The target was a DUF1330 domain-containing protein from Phaeobacter.

Target sequence: MVYAYVNLPITNPDSFAAYREKAGAALAKHGVRVVTSSPQQRVIEGSRDETGVGVILEFDSTEAALGWINDEELKEVHGLRQAAGNGAITLLG

Starting minibinder sequence: SSELREMRRFHRRMGRLLRRIERLEPVMSEDDRITYDIGVALYYQLERLLRRSEGAEEPSPRVRQAYRFAVRFFRKLARMHRRLERLAQ

The predicted pose of the binder on its target:
Amino acid sequence: MVYAYVNLPITNPDSFAAYREKAGAALAKHGVRVVTSSPQQRVIEGSRDETGVGVILEFDSTEAALGWINDEELKEVHGLRQAAGNGAITLLG
Amino acid sequence: SSELREMRRFHRRMGRLLRRIERLEPVMSEDDRITYDIGVALYYQLERLLRRSEGAEEPSPRVRQAYRFAVRFFRKLARMHRRLERLAQ
């Protein structure tokens, strides 16, 4: 199992809404699981950008994570997420 | 500053609207739930940016941008709230 932390600020709510409609199916295609999601993040030590929705994703493997992010059939879904805000996904693995 | 105080007043008003909408959850459609979730996300995004502005004389460009997005979206939430209230009658 490997995990990723997502921070997704929303600067385009329409793009975020469109992404939300398609995100579940895109994650399911690659067996990706949402461990937790919160619109409220709190930095408890140090500093980092936490102004967006925070998500922890679980993948079966690094290969599965790279398969999901690099899937040509998911270009539209990934594009909607990227257009929704200047976020980041950090894979731990 | 008076600009930051205005933004904080709006933020409280937005929070109150979101709580009223939350109580109408049983009559929300799937699209209504998405709109509500976006509202909640924008609310907490603005909250974090305003908290980082404590002690500042003026809001940063990032705070102003978050505020403008929240204000635009508030109109959509208000319309949704009125529609949901009618459904719950």

All structures, and all gains, losses and neutral effects described here, were computed rather than measured.

## Mutant 1: I34M and F69N

According to the model, I34M together with F69N likely enhanced binding greatly. On binder helix 2, methionine kept the isoleucine's contacts with target A17 and E21 and also reached R20. On helix 3, F69 had rested against target T11, whereas N69 hydrogen-bonded to its backbone, and binder Q65 settled against T11 too. A small amide may suit this loop better than an aromatic ring, although the effects of the replacements were not separated. This mutant became the parent sequence.

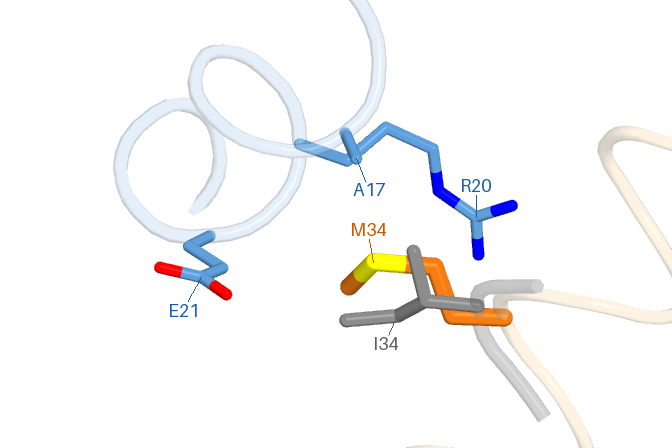
The I34M site, with the old side chain in gray, the new one in orange and target residues A17, R20 and E21 in blue. Each close-up shows one of several predicted models, with close polar atoms joined by dashes; the discussion ignores those that don't recur across predictions.

## Mutant 2: D37L and L49F

With D37L and L49F, the predicted consequence was that binding held. Binder position 37 traded a salt bridge with target R20 for nonpolar contact with F16 and P39, while position 49 shifted from target T51 to E50. Neighboring contacts also rearranged, and the new packing may have offset the lost charge pair. Neither replacement was kept.

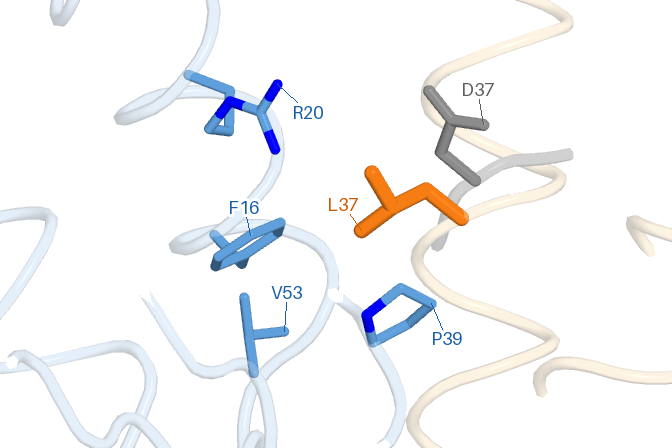
D37L beside target residues F16, R20, P39 and V53.

## Mutant 3: E47Y

The computed verdict on E47Y was an impaired binder. The glutamate had only grazed target Q40, and the tyrosine found no lasting partner. Elsewhere, binder Q45 gained packing against target I10, but binder R52 lost its salt bridge to target E50. These contacts did not clearly explain the decline, and E47 was retained.

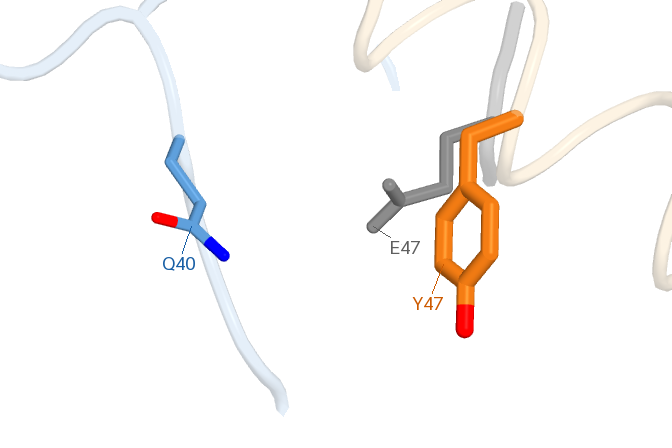
E47Y with target residue Q40.

## Mutant 4: Q45F

The predicted affinity conferred by Q45F trailed that of the parent sequence. Q45, on binder helix 2, had hydrogen-bonded to the backbone of target I10. Phenylalanine lay against target P9, T11 and E50 but had no polar group to make that bond, and the salt bridge from binder D37 to target R20 also disappeared. Added surface contact apparently could not make up for these losses. The replacement was discarded.

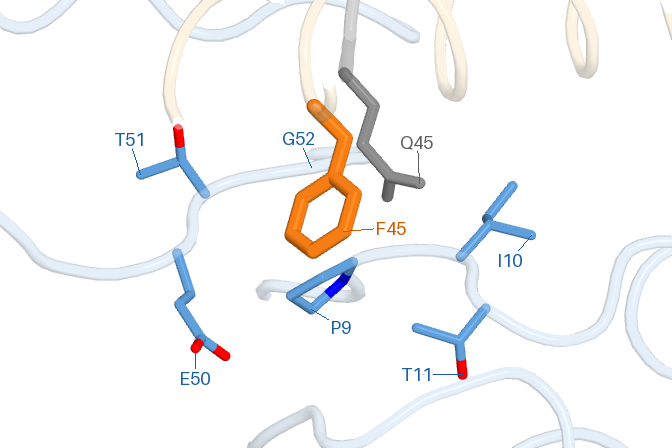
Q45F among target residues P9, I10, T11, E50, T51 and G52.

## Mutant 5: I38V and R48A

For the mutant carrying I38V and R48A, modelled affinity held steady. Valine preserved the isoleucine's contacts with F16 and A17 on the target helix. Alanine, by contrast, merely brushed target T51, giving up the arginine's hydrogen bonds to the backbone of P39, E50, T51 and G52. That network may have been worth little overall, since ordering and desolvating a flexible, charged side chain carries a cost. The parent sequence was unchanged.

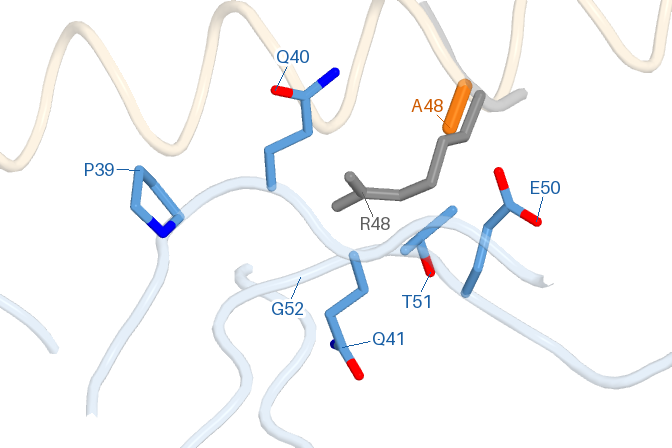
R48A with target residues P39 to Q41 and E50 to G52.

## Mutant 6: F73W

The model indicated that F73W likely enhanced binding. Both rings, projecting from binder helix 3, lay against target P13, and the broader indole plausibly offered the proline a better surface. Binder N69 also reached P13, and binder R72 formed a salt bridge with target D14, while binder L49 left target T51. W73 was carried into the parent sequence.

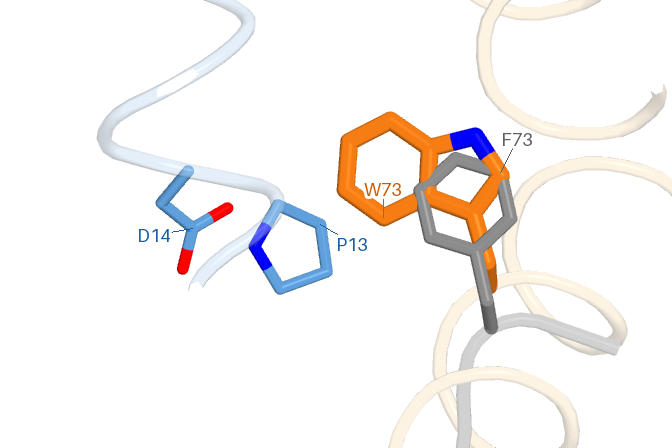
F73W beside target residues P13 and D14.

## Mutant 7: Y44S

The expected consequence of Y44S was weaker binding. The tyrosine on binder helix 2 had covered target loop residues P39 and Q40, whereas serine reached only P39. With no other contacts changed, the loss of the ring's broad surface was the likeliest cause. Y44 stayed.

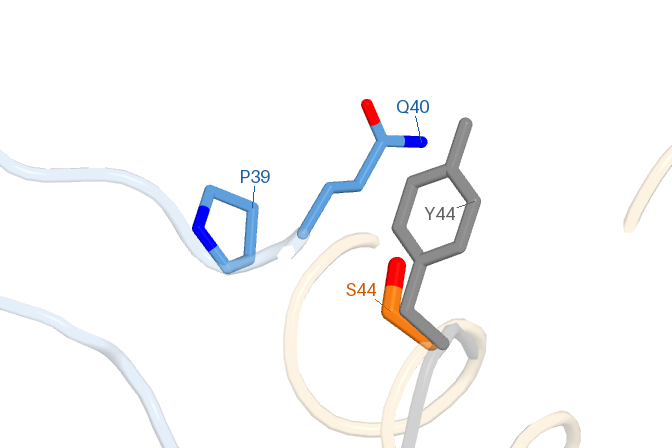
Y44S beside target residues P39 and Q40.

## Mutant 8: Q45N

For Q45N, the prediction was a poorer binder. Asparagine retained the amide but, being one methylene shorter, only skimmed target I10 and T51 and lost the backbone hydrogen bond. Several surrounding contacts shifted as well. The result suggested that this position needed reach as well as polarity, and the replacement was dropped.

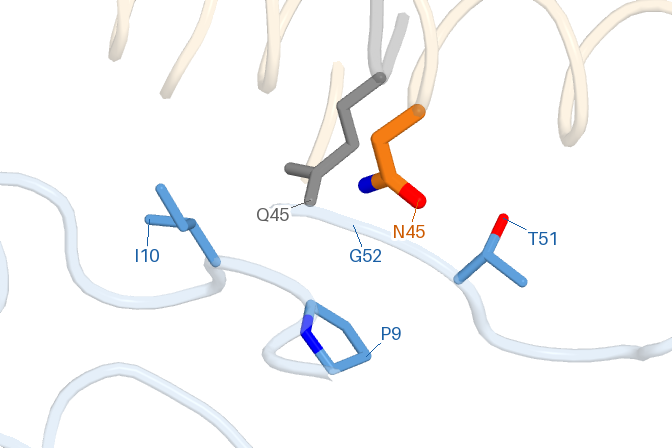
Q45N among target residues P9, I10, T51 and G52.

## Mutant 9: Q65R

The computed affinity with Q65R roughly equalled that of the parent sequence. Glutamine and arginine both leaned on target T11 from binder helix 3, and the added charge found no partner on the target. Either long side chain seemed adequate for this contact. Q65 was retained.

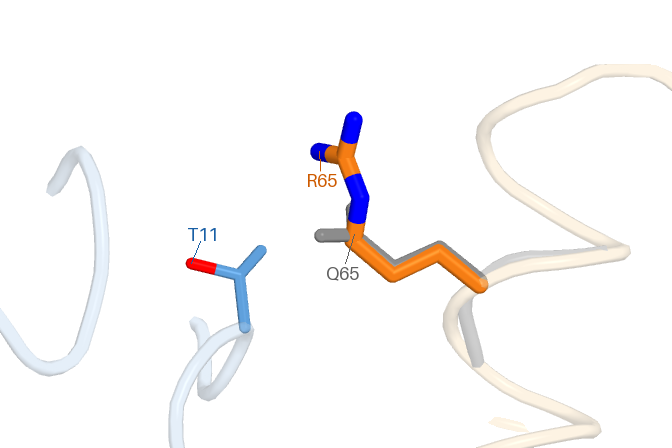
Q65R with target residue T11.

## Mutant 10: M34I and A41I

For the mutant combining M34I and A41I, predicted affinity improved. Binder position 34 returned to isoleucine and still touched target A17, R20 and E21. The larger structural change lay further along helix 2, where A41 had scarcely reached the target and I41 nestled against its I10, F16, P39 and V53. Binder Q45 also gained contact with target P9 and G52.

Filling this hydrophobic patch was a plausible source of the gain, although A41I was never tested alone. Both replacements entered the parent sequence.

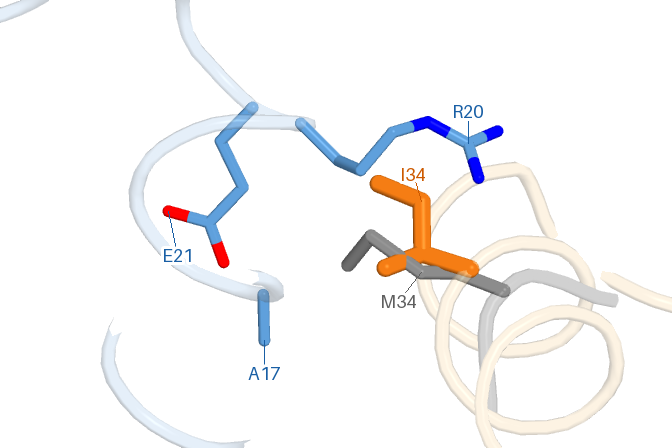
M34I beside target residues A17, R20 and E21.

## Mutant 11: R48A and Q65R

By the model's account, R48A with Q65R likely had no appreciable effect on binding. In the current parent sequence, binder R48 hydrogen-bonded to the backbone of target Q41 and lay along E50 and T51. Alanine kept only a glancing contact with T51, and binder R65 made little contact with target T11. As in mutant 5, the arginine at position 48 appeared dispensable. Neither replacement was adopted.

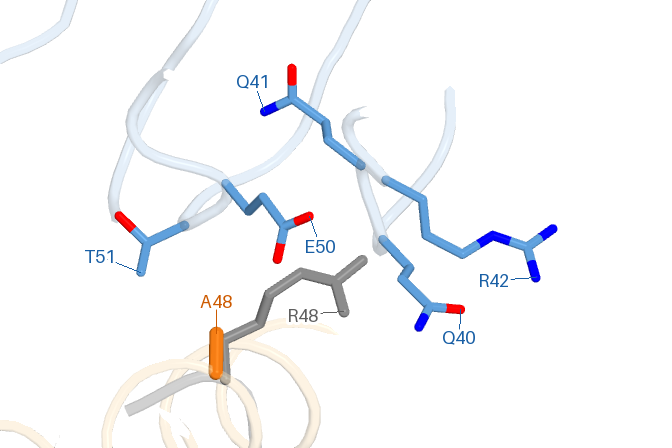
R48A with target residues Q40, Q41, R42, E50 and T51.

## Mutant 12: R52G and R62N

When R52G and R62N were introduced, computed binding held. Binder R52 had formed salt bridges with target D49 and E50, and binder R62 with D49. Neither new residue maintained contact with the target, although binder R48 gained a hydrogen bond to target T51. Charge pairs on this acidic loop may have contributed little because water competes well for them. The parent sequence stood.

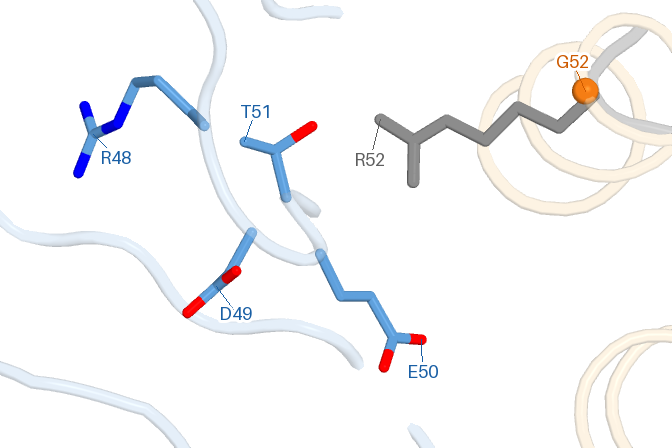
R52G near target residues D49, E50 and T51.

## Mutant 13: Y44F and Q45Y

The modelled verdict on Y44F with Q45Y was a weakened binder. F44 preserved the contacts with target P39 and Q40. Y45, however, lost the glutamine's hydrogen bond to target I10 and its close fit among P9, I10, T51 and G52, leaving only marginal contacts. This pointed to position 45, in line with mutants 4 and 8, though a cost from Y44F could not be excluded. Both replacements were set aside.

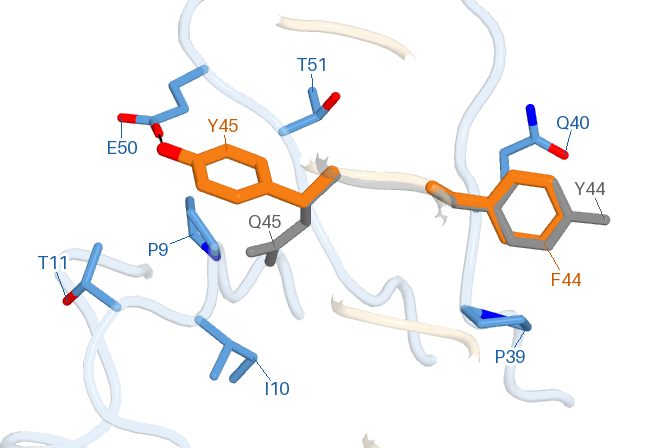
Q45Y and Y44F with target residues P9 to T11, P39, Q40, E50 and T51.

## Mutant 14: R48N and R72S

The affinity expected from R48N with R72S was about that of the parent sequence. N48 lost the arginine's backbone hydrogen bond and only grazed target Q41 and T51, while S72 gave up the salt bridge to target D14. Binder R62 switched from target D49 to E50. The tolerance for S72 suggested that the D14 bridge had not been the main benefit of F73W. The mutant was not carried forward.

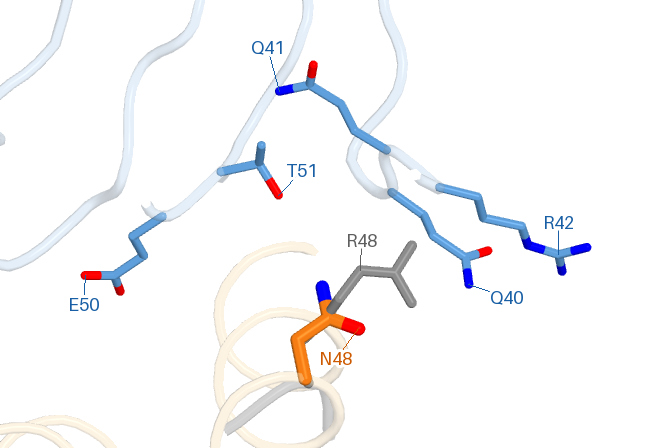
R48N with target residues Q40, Q41, R42, E50 and T51.

## Mutant 15: R52M and R62A

For the mutant bearing R52M and R62A, predicted affinity stayed level. The salt bridges to target D49 and E50 again vanished, and neither new side chain engaged the target, while binder R48 gained a hydrogen bond to the D49 backbone. As in mutant 12, the bridges were perhaps of little value, or were compensated by binder R48. The parent sequence was kept.

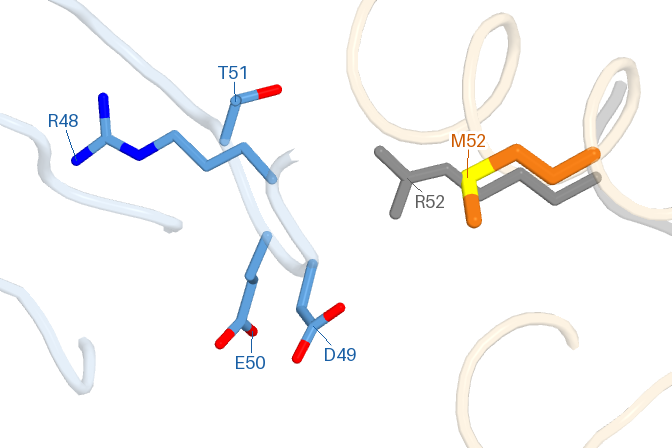
R52M near target residues D49, E50 and T51.

## Mutant 16: Q45V

The model suggested that Q45V likely diminished binding severely. Short, branched and nonpolar, valine could neither bond to the backbone of target I10 nor reproduce the glutamine's packing, and it retained only a faint contact with T51. Binder R52 and R62 also lost their bridges to target D49, but such losses had been tolerated before, making the lost glutamine contacts the more probable cause. The replacement was rejected.

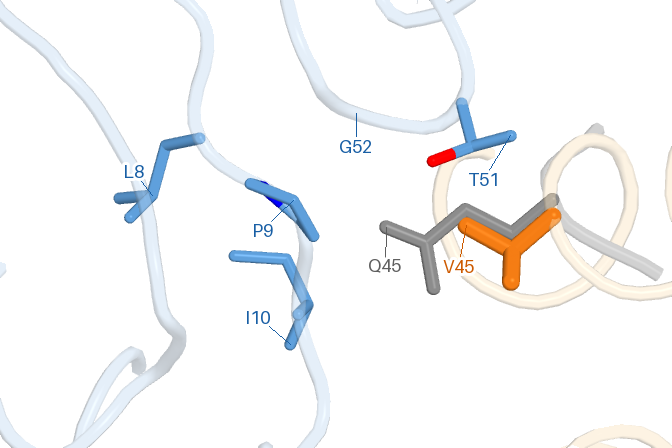
Q45V among target residues L8, P9, I10, T51 and G52.

## What the predictions favored

The best design overall was mutant 10, predicted to be a far better binder than the start. It differed from the start by A41I, F69N and F73W, position 34 having returned to isoleucine.

Final sequence: SSELREMRRFHRRMGRLLRRIERLEPVMSEDDRITYDIGVILYYQLERLLRRSEGAEEPSPRVRQAYRNAVRWFRKLARMHRRLERLAQ

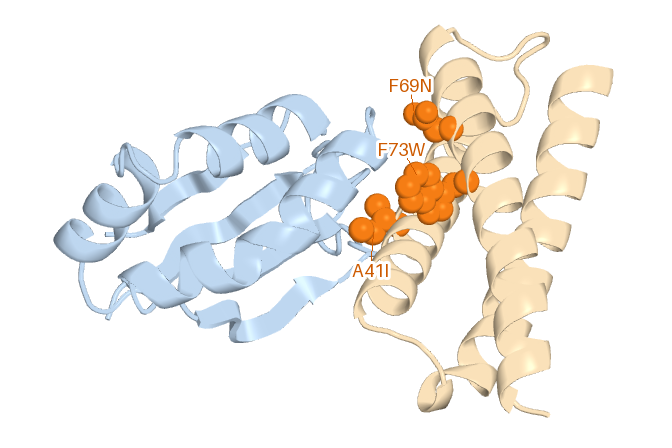
The final complex, with the target in pale blue, the binder in pale orange and the side chains that differ from the start as orange spheres.

On binder helix 2, the predictions most consistently favored glutamine at position 45, with the length and polarity to bond to the backbone of target I10. Around it, the preferred design placed isoleucine at 41 against the target's hydrophobic patch of I10, F16, P39 and V53, an aromatic ring at 44 over target P39 and Q40, and nonpolar side chains at 34 and 38 along the target helix. On helix 3, it placed tryptophan at 73 against target P13 and asparagine at 69 against the T11 backbone. Support for binder I41 and N69 came only from paired replacements.

The binder's arginines at 48, 52, 62 and 72 could be exchanged in the tested combinations at little predicted cost, despite their polar contacts. The changes to avoid were a shorter or aromatic residue at 45, serine at 44 and tyrosine at 47. Overall, the predictions for this target favored close nonpolar packing and well-placed amide bonds to its backbone over salt bridges to its acidic residues.